User: The target is a NIPSNAP family containing protein from Micromonospora. What is the site like for a 79-residue minibinder?

Target sequence: MRTVQIRTYSVRKGRLDEWVQAWRTLVVPLRREFGFEVHGSWVDRERDAHVWVISYDGDQSFEEANAAYWASPQRKQLGLDPGEFLVGEEVRTVEQVL

Starting binder: MEELVEKFKSMSEEELEEVLKEVAPAYKKARRRVRREGRSGSAAERLASLSKLKSALSAAAKAEDGDKWWLVQYYFFPI

Modelled complex:
Amino acid sequence: MRTVQIRTYSVRKGRLDEWVQAWRTLVVPLRREFGFEVHGSWVDRERDAHVWVISYDGDQSFEEANAAYWASPQRKQLGLDPGEFLVGEEVRTVEQVL
Amino acid sequence: MEELVEKFKSMSEEELEEVLKEVAPAYKKARRRVRREGRSGSAAERLASLSKLKSALSAAAKAEDGDKWWLVQYYFFPI
């Protein structure tokens, strides 16, 4: 069963490019290592927003796979403190229709 | 703040997660309310109180091992 999430982050003014570079360098490869697919990523510079789409399609649930990712030594040693960059977030679980 | 931090430091991982399950949704709701209603007195006060709790939870978790810090990130900053 495939679960798809749209994730939107509100980034502190002046920190958007730095956040995206760190996210692209650190978060994306580790997510892929844990079996997640990253379908795309966008920025809205007027609003300092970063949007991306993640999915998981395996025998485990998204929640179980996500728990394994968060419990891993690699995630704990990521060296990225999102609180320095992000002021808000929204996660929406969605159905793919195309 | 110091008193809140010490309180949260004394909690087990399970106790801390129960607090986070209450505080994180309330914080997000308070932020939406301020955006919707503007800076009214009660909306601003509620957000300020929840922001103080969020900060204390973060500070307490950073003083402990990585298991507690990941919980705060999981509930407030899912990446």

Model: The site spans strands, helices and loops of the target. It offers aromatic and nonpolar residues, including Tyr9, Trp19, Trp70, Pro82 and Val87, among charged ones such as Arg75, Asp81 and Glu89. All structures and binding effects here are computed predictions, not experimental measurements.

User: What do Ser58Tyr, Trp70Ser and Ile79Thr do together in the binder?

Model: These sit in helix 3, helix 4 and the C-terminal loop, respectively. The starting design has no reliable pose, so their original contacts are unknown. The combination is predicted to be beneficial and becomes the current lead.

Tyr58 lies against the target's Asp81 and Gly83, hydrogen bonding to Asp81 and the Gly83 backbone, while Ser70 grazes target Trp70 and Lys76. Thr79 nestles against target Tyr9, Trp19 and Pro82, hydrogen bonds to Arg75, and bonds through its backbone to target Arg31 and Tyr69. A small, partly polar residue plausibly suits that mixed pocket, but no single substitution can take the credit.

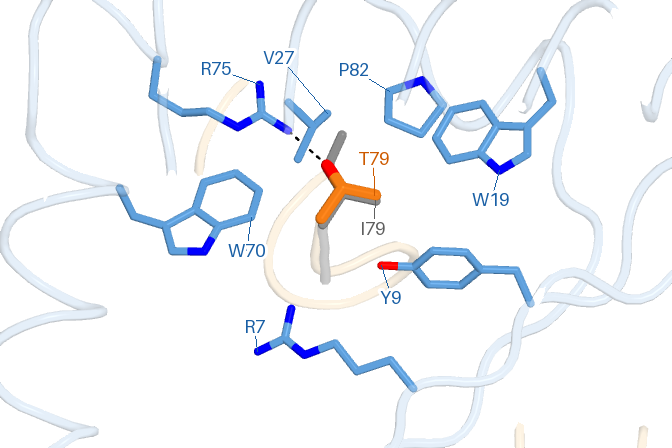
Ile79Thr, with the old side chain in gray, the new one in orange, and target residues including Tyr9, Trp19 and Arg75 in blue. The close-ups each come from a single predicted structure, whose polar contacts are dashed; the discussion ignores those that don't recur across predictions.

User: What about Thr79Tyr?

Model: Thr79 ends the chain in that pocket, by the target's Trp19 and Arg75. Predicted affinity falls, so threonine stays. The variant cannot be placed with confidence, perhaps because the ring is too large for the space.

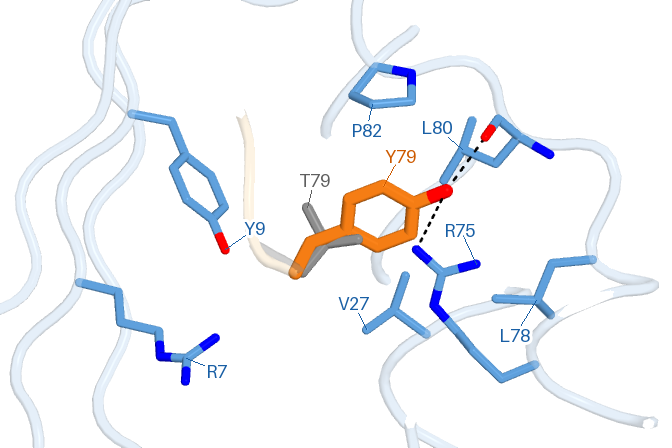
Thr79Tyr among target residues including Tyr9, Val27 and Arg75.

User: How does Ser40Lys fare?

Model: Ser40 lies in a binder loop with no lasting target contact. The substitution is predicted to be neutral and is not kept. Lysine finds no partner either, so its charge probably has little to act on.

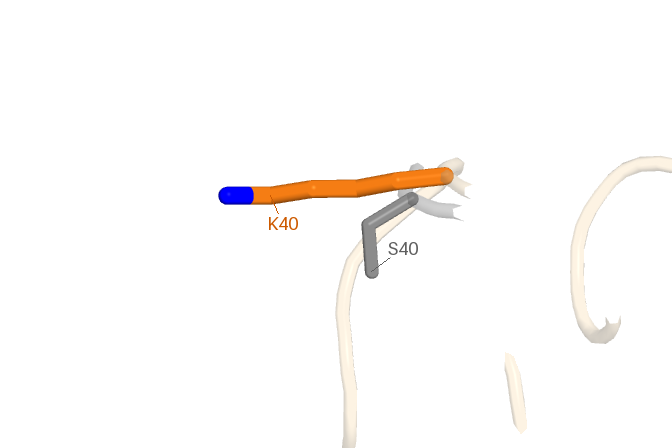
Ser40Lys, with no target residue near enough to draw.

User: And Glu64Ala?

Model: Glu64, in binder helix 3, does not engage the target. Predicted affinity is about the same, and the current lead stands. Alanine is equally uninvolved, suggesting that the interface does not depend on this negative charge.

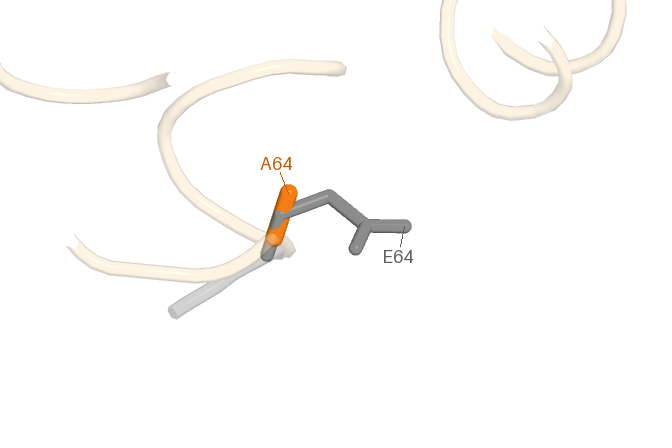
Glu64Ala, with no target residue in drawing range.

User: What happens with Lys29Arg?

Model: Lys29, in binder helix 2, has no steady partner on the target. The computed effect is neutral, and lysine remains. Arginine preserves the charge and likewise makes no regular contact.

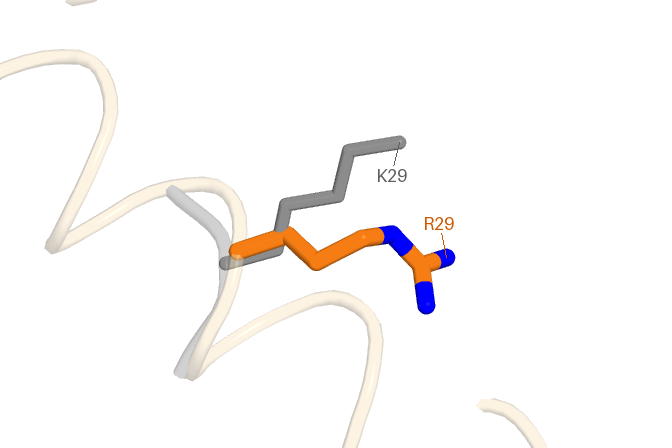
Lys29Arg, with no target residue close enough to show.

User: What about Ala43Val, Gln73Asp and Thr79Ile together?

Model: Ala43 in helix 3 has no steady contact, Gln73 in helix 4 rests on the target's Trp70 and Pro82, and Thr79 occupies its pocket. The variant is computed to be strongly unfavorable and is dropped. No dependable pose emerges. Isoleucine lacks threonine's hydroxyl, and aspartate would put a charge against nonpolar rings, so either could contribute.

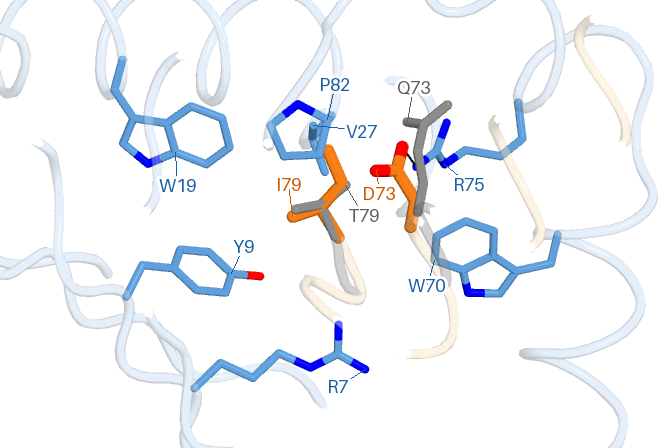
Thr79Ile and Gln73Asp, with target residues including Trp19, Trp70, Arg75 and Pro82.

User: What does Ser70Trp do?

Model: It restores the starting residue in helix 4, where serine only brushes the target's Trp70 and Lys76. The predicted effect is negative, so serine stays. The tryptophan lies against target Arg75 and Lys76, which shows that added contact need not help. Its bulk may disturb Arg75, a partner of binder Thr79.

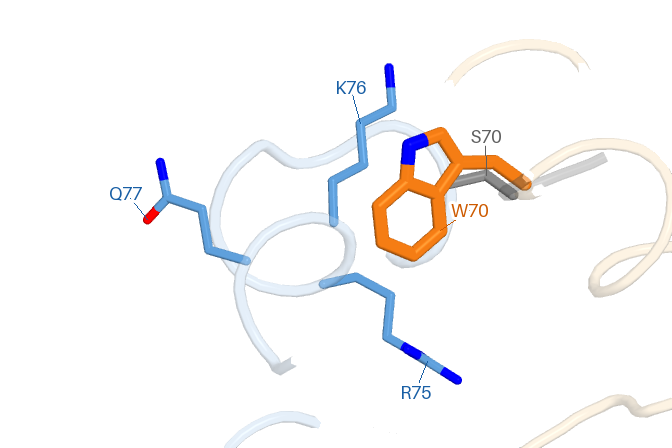
Ser70Trp beside target Arg75, Lys76 and Gln77.

User: And Tyr74Lys?

Model: Tyr74, in binder helix 4, leans on the target's Trp70. The substitution is predicted to be neutral and is not carried forward. Lysine rests on the same ring, presumably through its hydrocarbon stem, and binder Ser70 gains a hydrogen bond to that tryptophan's backbone. The binder's Arg31 and Phe77 lose contact with target Val87, while its Lys54 no longer sits near the like-charged target Arg12. These gains and losses may cancel.

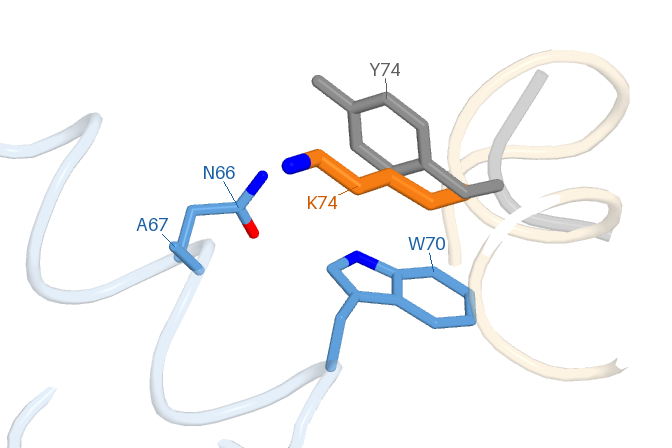
Tyr74Lys beside target Asn66, Ala67 and Trp70.

User: How about Arg35Thr, Tyr74Leu and Phe77Glu?

Model: Arg35 in helix 2 has no steady contact, and Tyr74 touches target Trp70. Phe77, in the terminal loop, covers the target's Pro82, Gly83, Leu86, Val87 and Gly88. Predicted affinity falls sharply, leaving the current lead in place. The variant has no trustworthy pose. A carboxylate on that largely nonpolar patch is a likely cause, though its effect is not isolated.

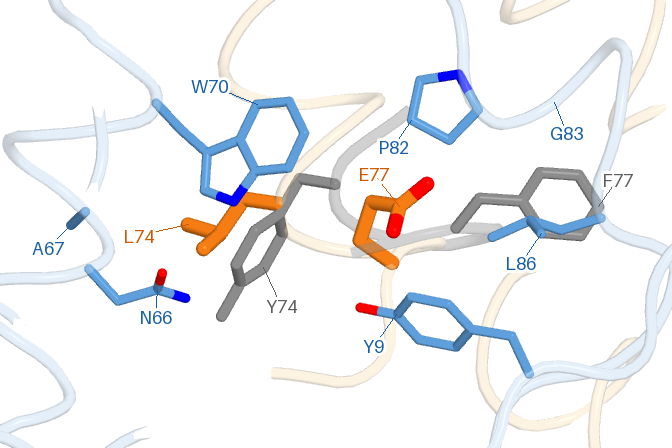
Phe77Glu and Tyr74Leu, with target residues including Trp70, Pro82 and Leu86.

User: What is the effect of Lys62Gln?

Model: Lys62, in binder helix 3, forms a salt bridge with the target's Asp81. This substitution is predicted to be highly deleterious, so lysine is retained. The binder no longer docks convincingly. Glutamine is long and polar but uncharged, which suggests that the charge pair helps set the binder's position.

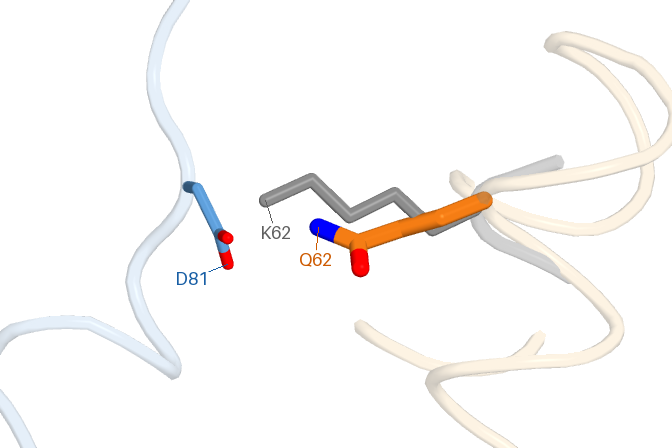
Lys62Gln near target Asp81, with the variant laid onto the earlier design's pose.

User: And Lys28Tyr, Trp69Ser and Phe77Trp together?

Model: Lys28 in helix 2 makes a salt bridge with target Glu89, Trp69 in helix 4 rests against target Asp81, and Phe77 covers the patch around target Val87. The predicted effect is strongly negative, and none is kept. No reliable pose remains. A lost charge pair, lost aromatic packing or an oversized ring at position 77 could each be responsible.

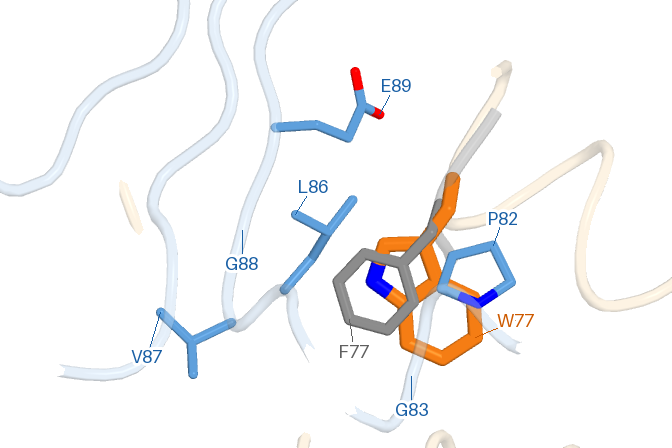
Phe77Trp, with target residues including Pro82, Leu86, Val87 and Glu89.

User: What does Tyr58Phe do?

Model: Tyr58, in binder helix 3, touches the target's Asp81 and Gly83 and hydrogen bonds to both. Predicted affinity rises greatly, and this variant becomes the current lead. Phe58 keeps only the packing against Gly83. Elsewhere, binder Phe77 reaches target Glu89, and binder Thr79 trades contact with target Pro82 for Val27. The hydroxyl's bonds may not have repaid the cost of shedding water, or its removal may let the terminal loop settle better.

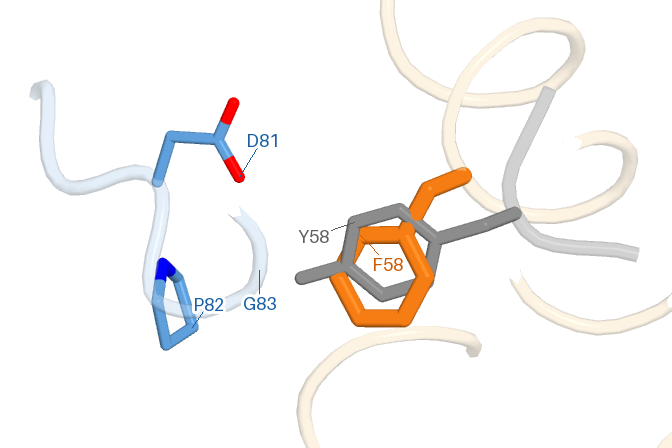
Tyr58Phe beside target Asp81, Pro82 and Gly83.

User: How does Tyr74Lys behave with Phe58 present?

Model: Binder Tyr74 still leans on the target's Trp70. This time the substitution is computed to be very unfavorable, and tyrosine stays. Lysine again touches that ring. Binder Ser70 gains a bond to the tryptophan's backbone and contact with target Lys76, and binder Lys28 gains packing against target Glu89. However, binder Tyr27 loses its hydrogen bond to the target's Val87 backbone, and binder Arg31 loses its packing against Val87 and Gly88.

Since the same substitution was neutral earlier, the cost seems to depend on context. A looser hold on that target strand may matter, but the contacts do not fully explain the difference.

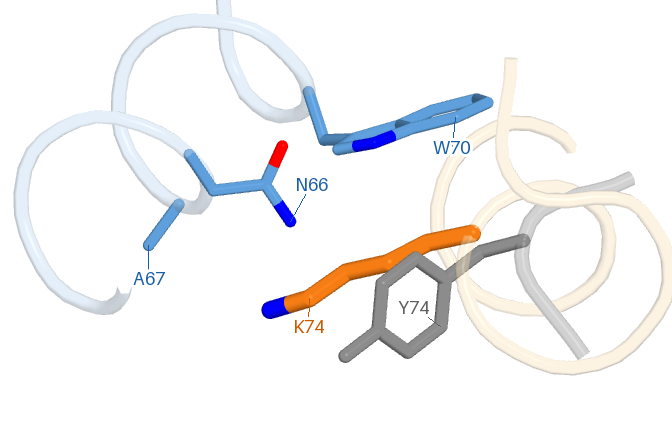
Tyr74Lys, with target Asn66, Ala67 and Trp70 drawn.

User: What about Ser70Asn, Tyr74Asp and Phe76Arg?

Model: All lie in binder helix 4. Ser70 skims the target's Trp70, Arg75 and Lys76, Tyr74 rests on that tryptophan, and Phe76 just reaches target Glu89. Predicted affinity drops steeply, and the variant is set aside. Its placement is uncertain. A short, charged aspartate probably covers tryptophan poorly, although the other substitutions may share the blame.

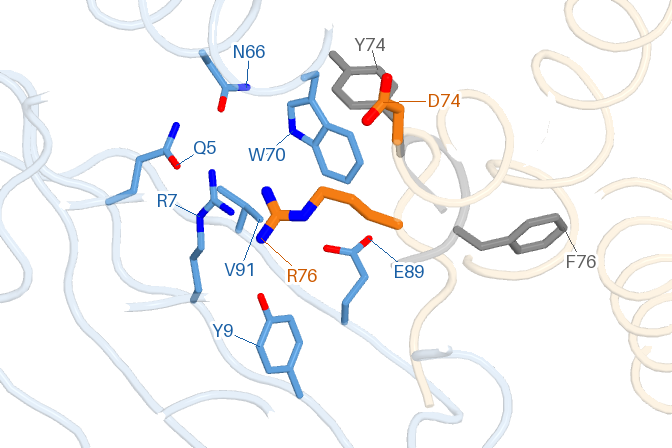
Tyr74Asp and Phe76Arg laid onto the earlier design's pose, with target residues including Arg7, Trp70 and Glu89.

User: And Ser70Ala, Pro78Ser and Thr79Asn?

Model: Ser70 makes only glancing contacts. In the terminal loop, Pro78 touches target Glu89 and hydrogen bonds through its backbone to target Tyr9, while Thr79 holds its hydrogen bonds beside target Tyr9, Trp19 and Val27. The combination is predicted to be severely deleterious and is discarded. No clear pose is found. Losing proline may loosen the loop, and asparagine lacks threonine's methyl group, but these effects cannot be separated.

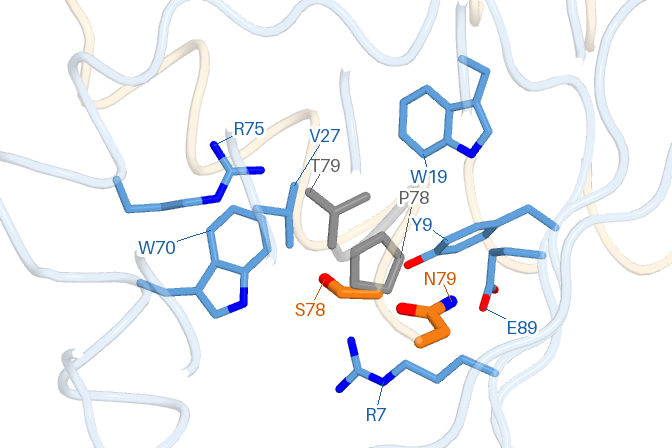
Thr79Asn and Pro78Ser laid onto the earlier design's pose, with target residues including Tyr9, Trp19, Arg75 and Glu89.

User: What happens with Ala63Glu?

Model: Ala63, in binder helix 3, makes no sustained target contact. The predicted effect is neutral, and alanine stays. Glutamate makes none either, despite being next to binder Lys62, probably because neighboring helix residues point in different directions.

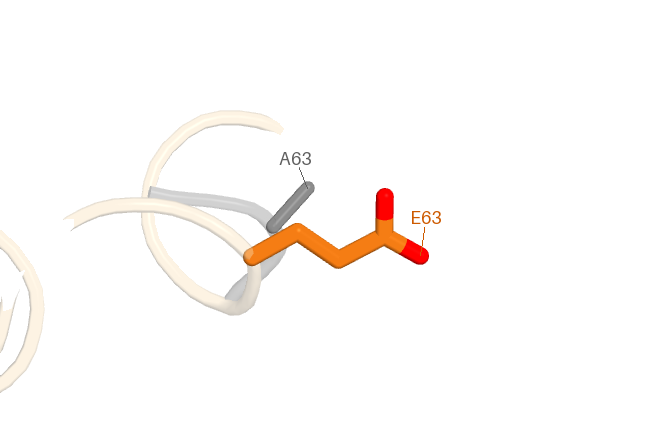
Ala63Glu, with no target residue near enough to appear.

User: How does Arg31Tyr fare?

Model: The binder's Arg31, in helix 2, lies against target Val87 and Gly88 and hydrogen bonds to the Val87 backbone. The substitution is computed to be favorable and joins the current lead. Tyr31 gives up that bond but keeps the packing and extends it to target Ser10. Binder Arg35 now hydrogen bonds to Ser10, and binder Lys28 and Lys62 add packing against their salt bridge partners. A flat ring may cover this strand surface better than a flexible arginine does.

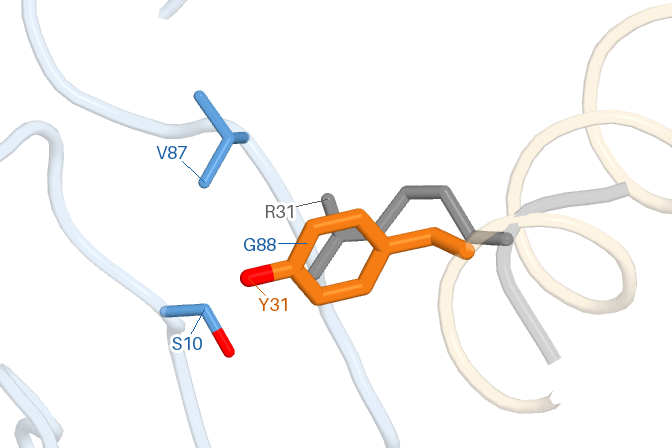
Arg31Tyr beside target Ser10, Val87 and Gly88.

User: Where does that leave the design?

Model: The best design overall carries Arg31Tyr, Ser58Phe, Trp70Ser and Ile79Thr. It is computed to be far more favorable than the start, with a confidently modelled interface.

Final binder: MEELVEKFKSMSEEELEEVLKEVAPAYKKAYRRVRREGRSGSAAERLASLSKLKSALFAAAKAEDGDKWSLVQYYFFPT

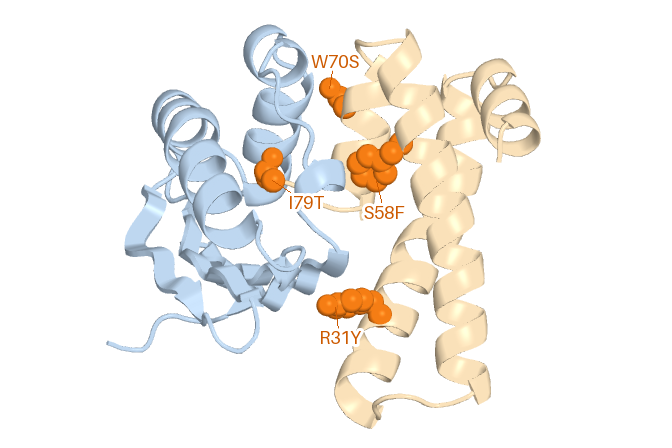
The whole final complex, with the target pale blue, the binder pale orange, and side chains that differ from the start as orange spheres.

User: What does this target want from a binder?

Model: Going by single substitutions, the predictions favor phenylalanine over tyrosine at binder position 58, against target Gly83, and tyrosine at 31, across target Ser10, Val87 and Gly88. They also favor a positive charge at 62 for target Asp81, a compact threonine at 79 near target Trp19 and Arg75, and, with Phe58 present, tyrosine at 74 on target Trp70.

The modelled interface also uses the binder's Tyr27, Trp69, Gln73, Phe77 and Pro78 for packing, and its Lys28 and Asp67 for salt bridges to target Glu89 and Lys76, respectively. None of these is varied alone, so their individual importance is less certain.

The predictions argue against bulky rings at binder positions 70 and 79, against neutralizing 62 and, more tentatively, against acidic residues at 73, 74 and 77. The substitutions at 29, 40, 63 and 64, which lack steady target contact, make little predicted difference.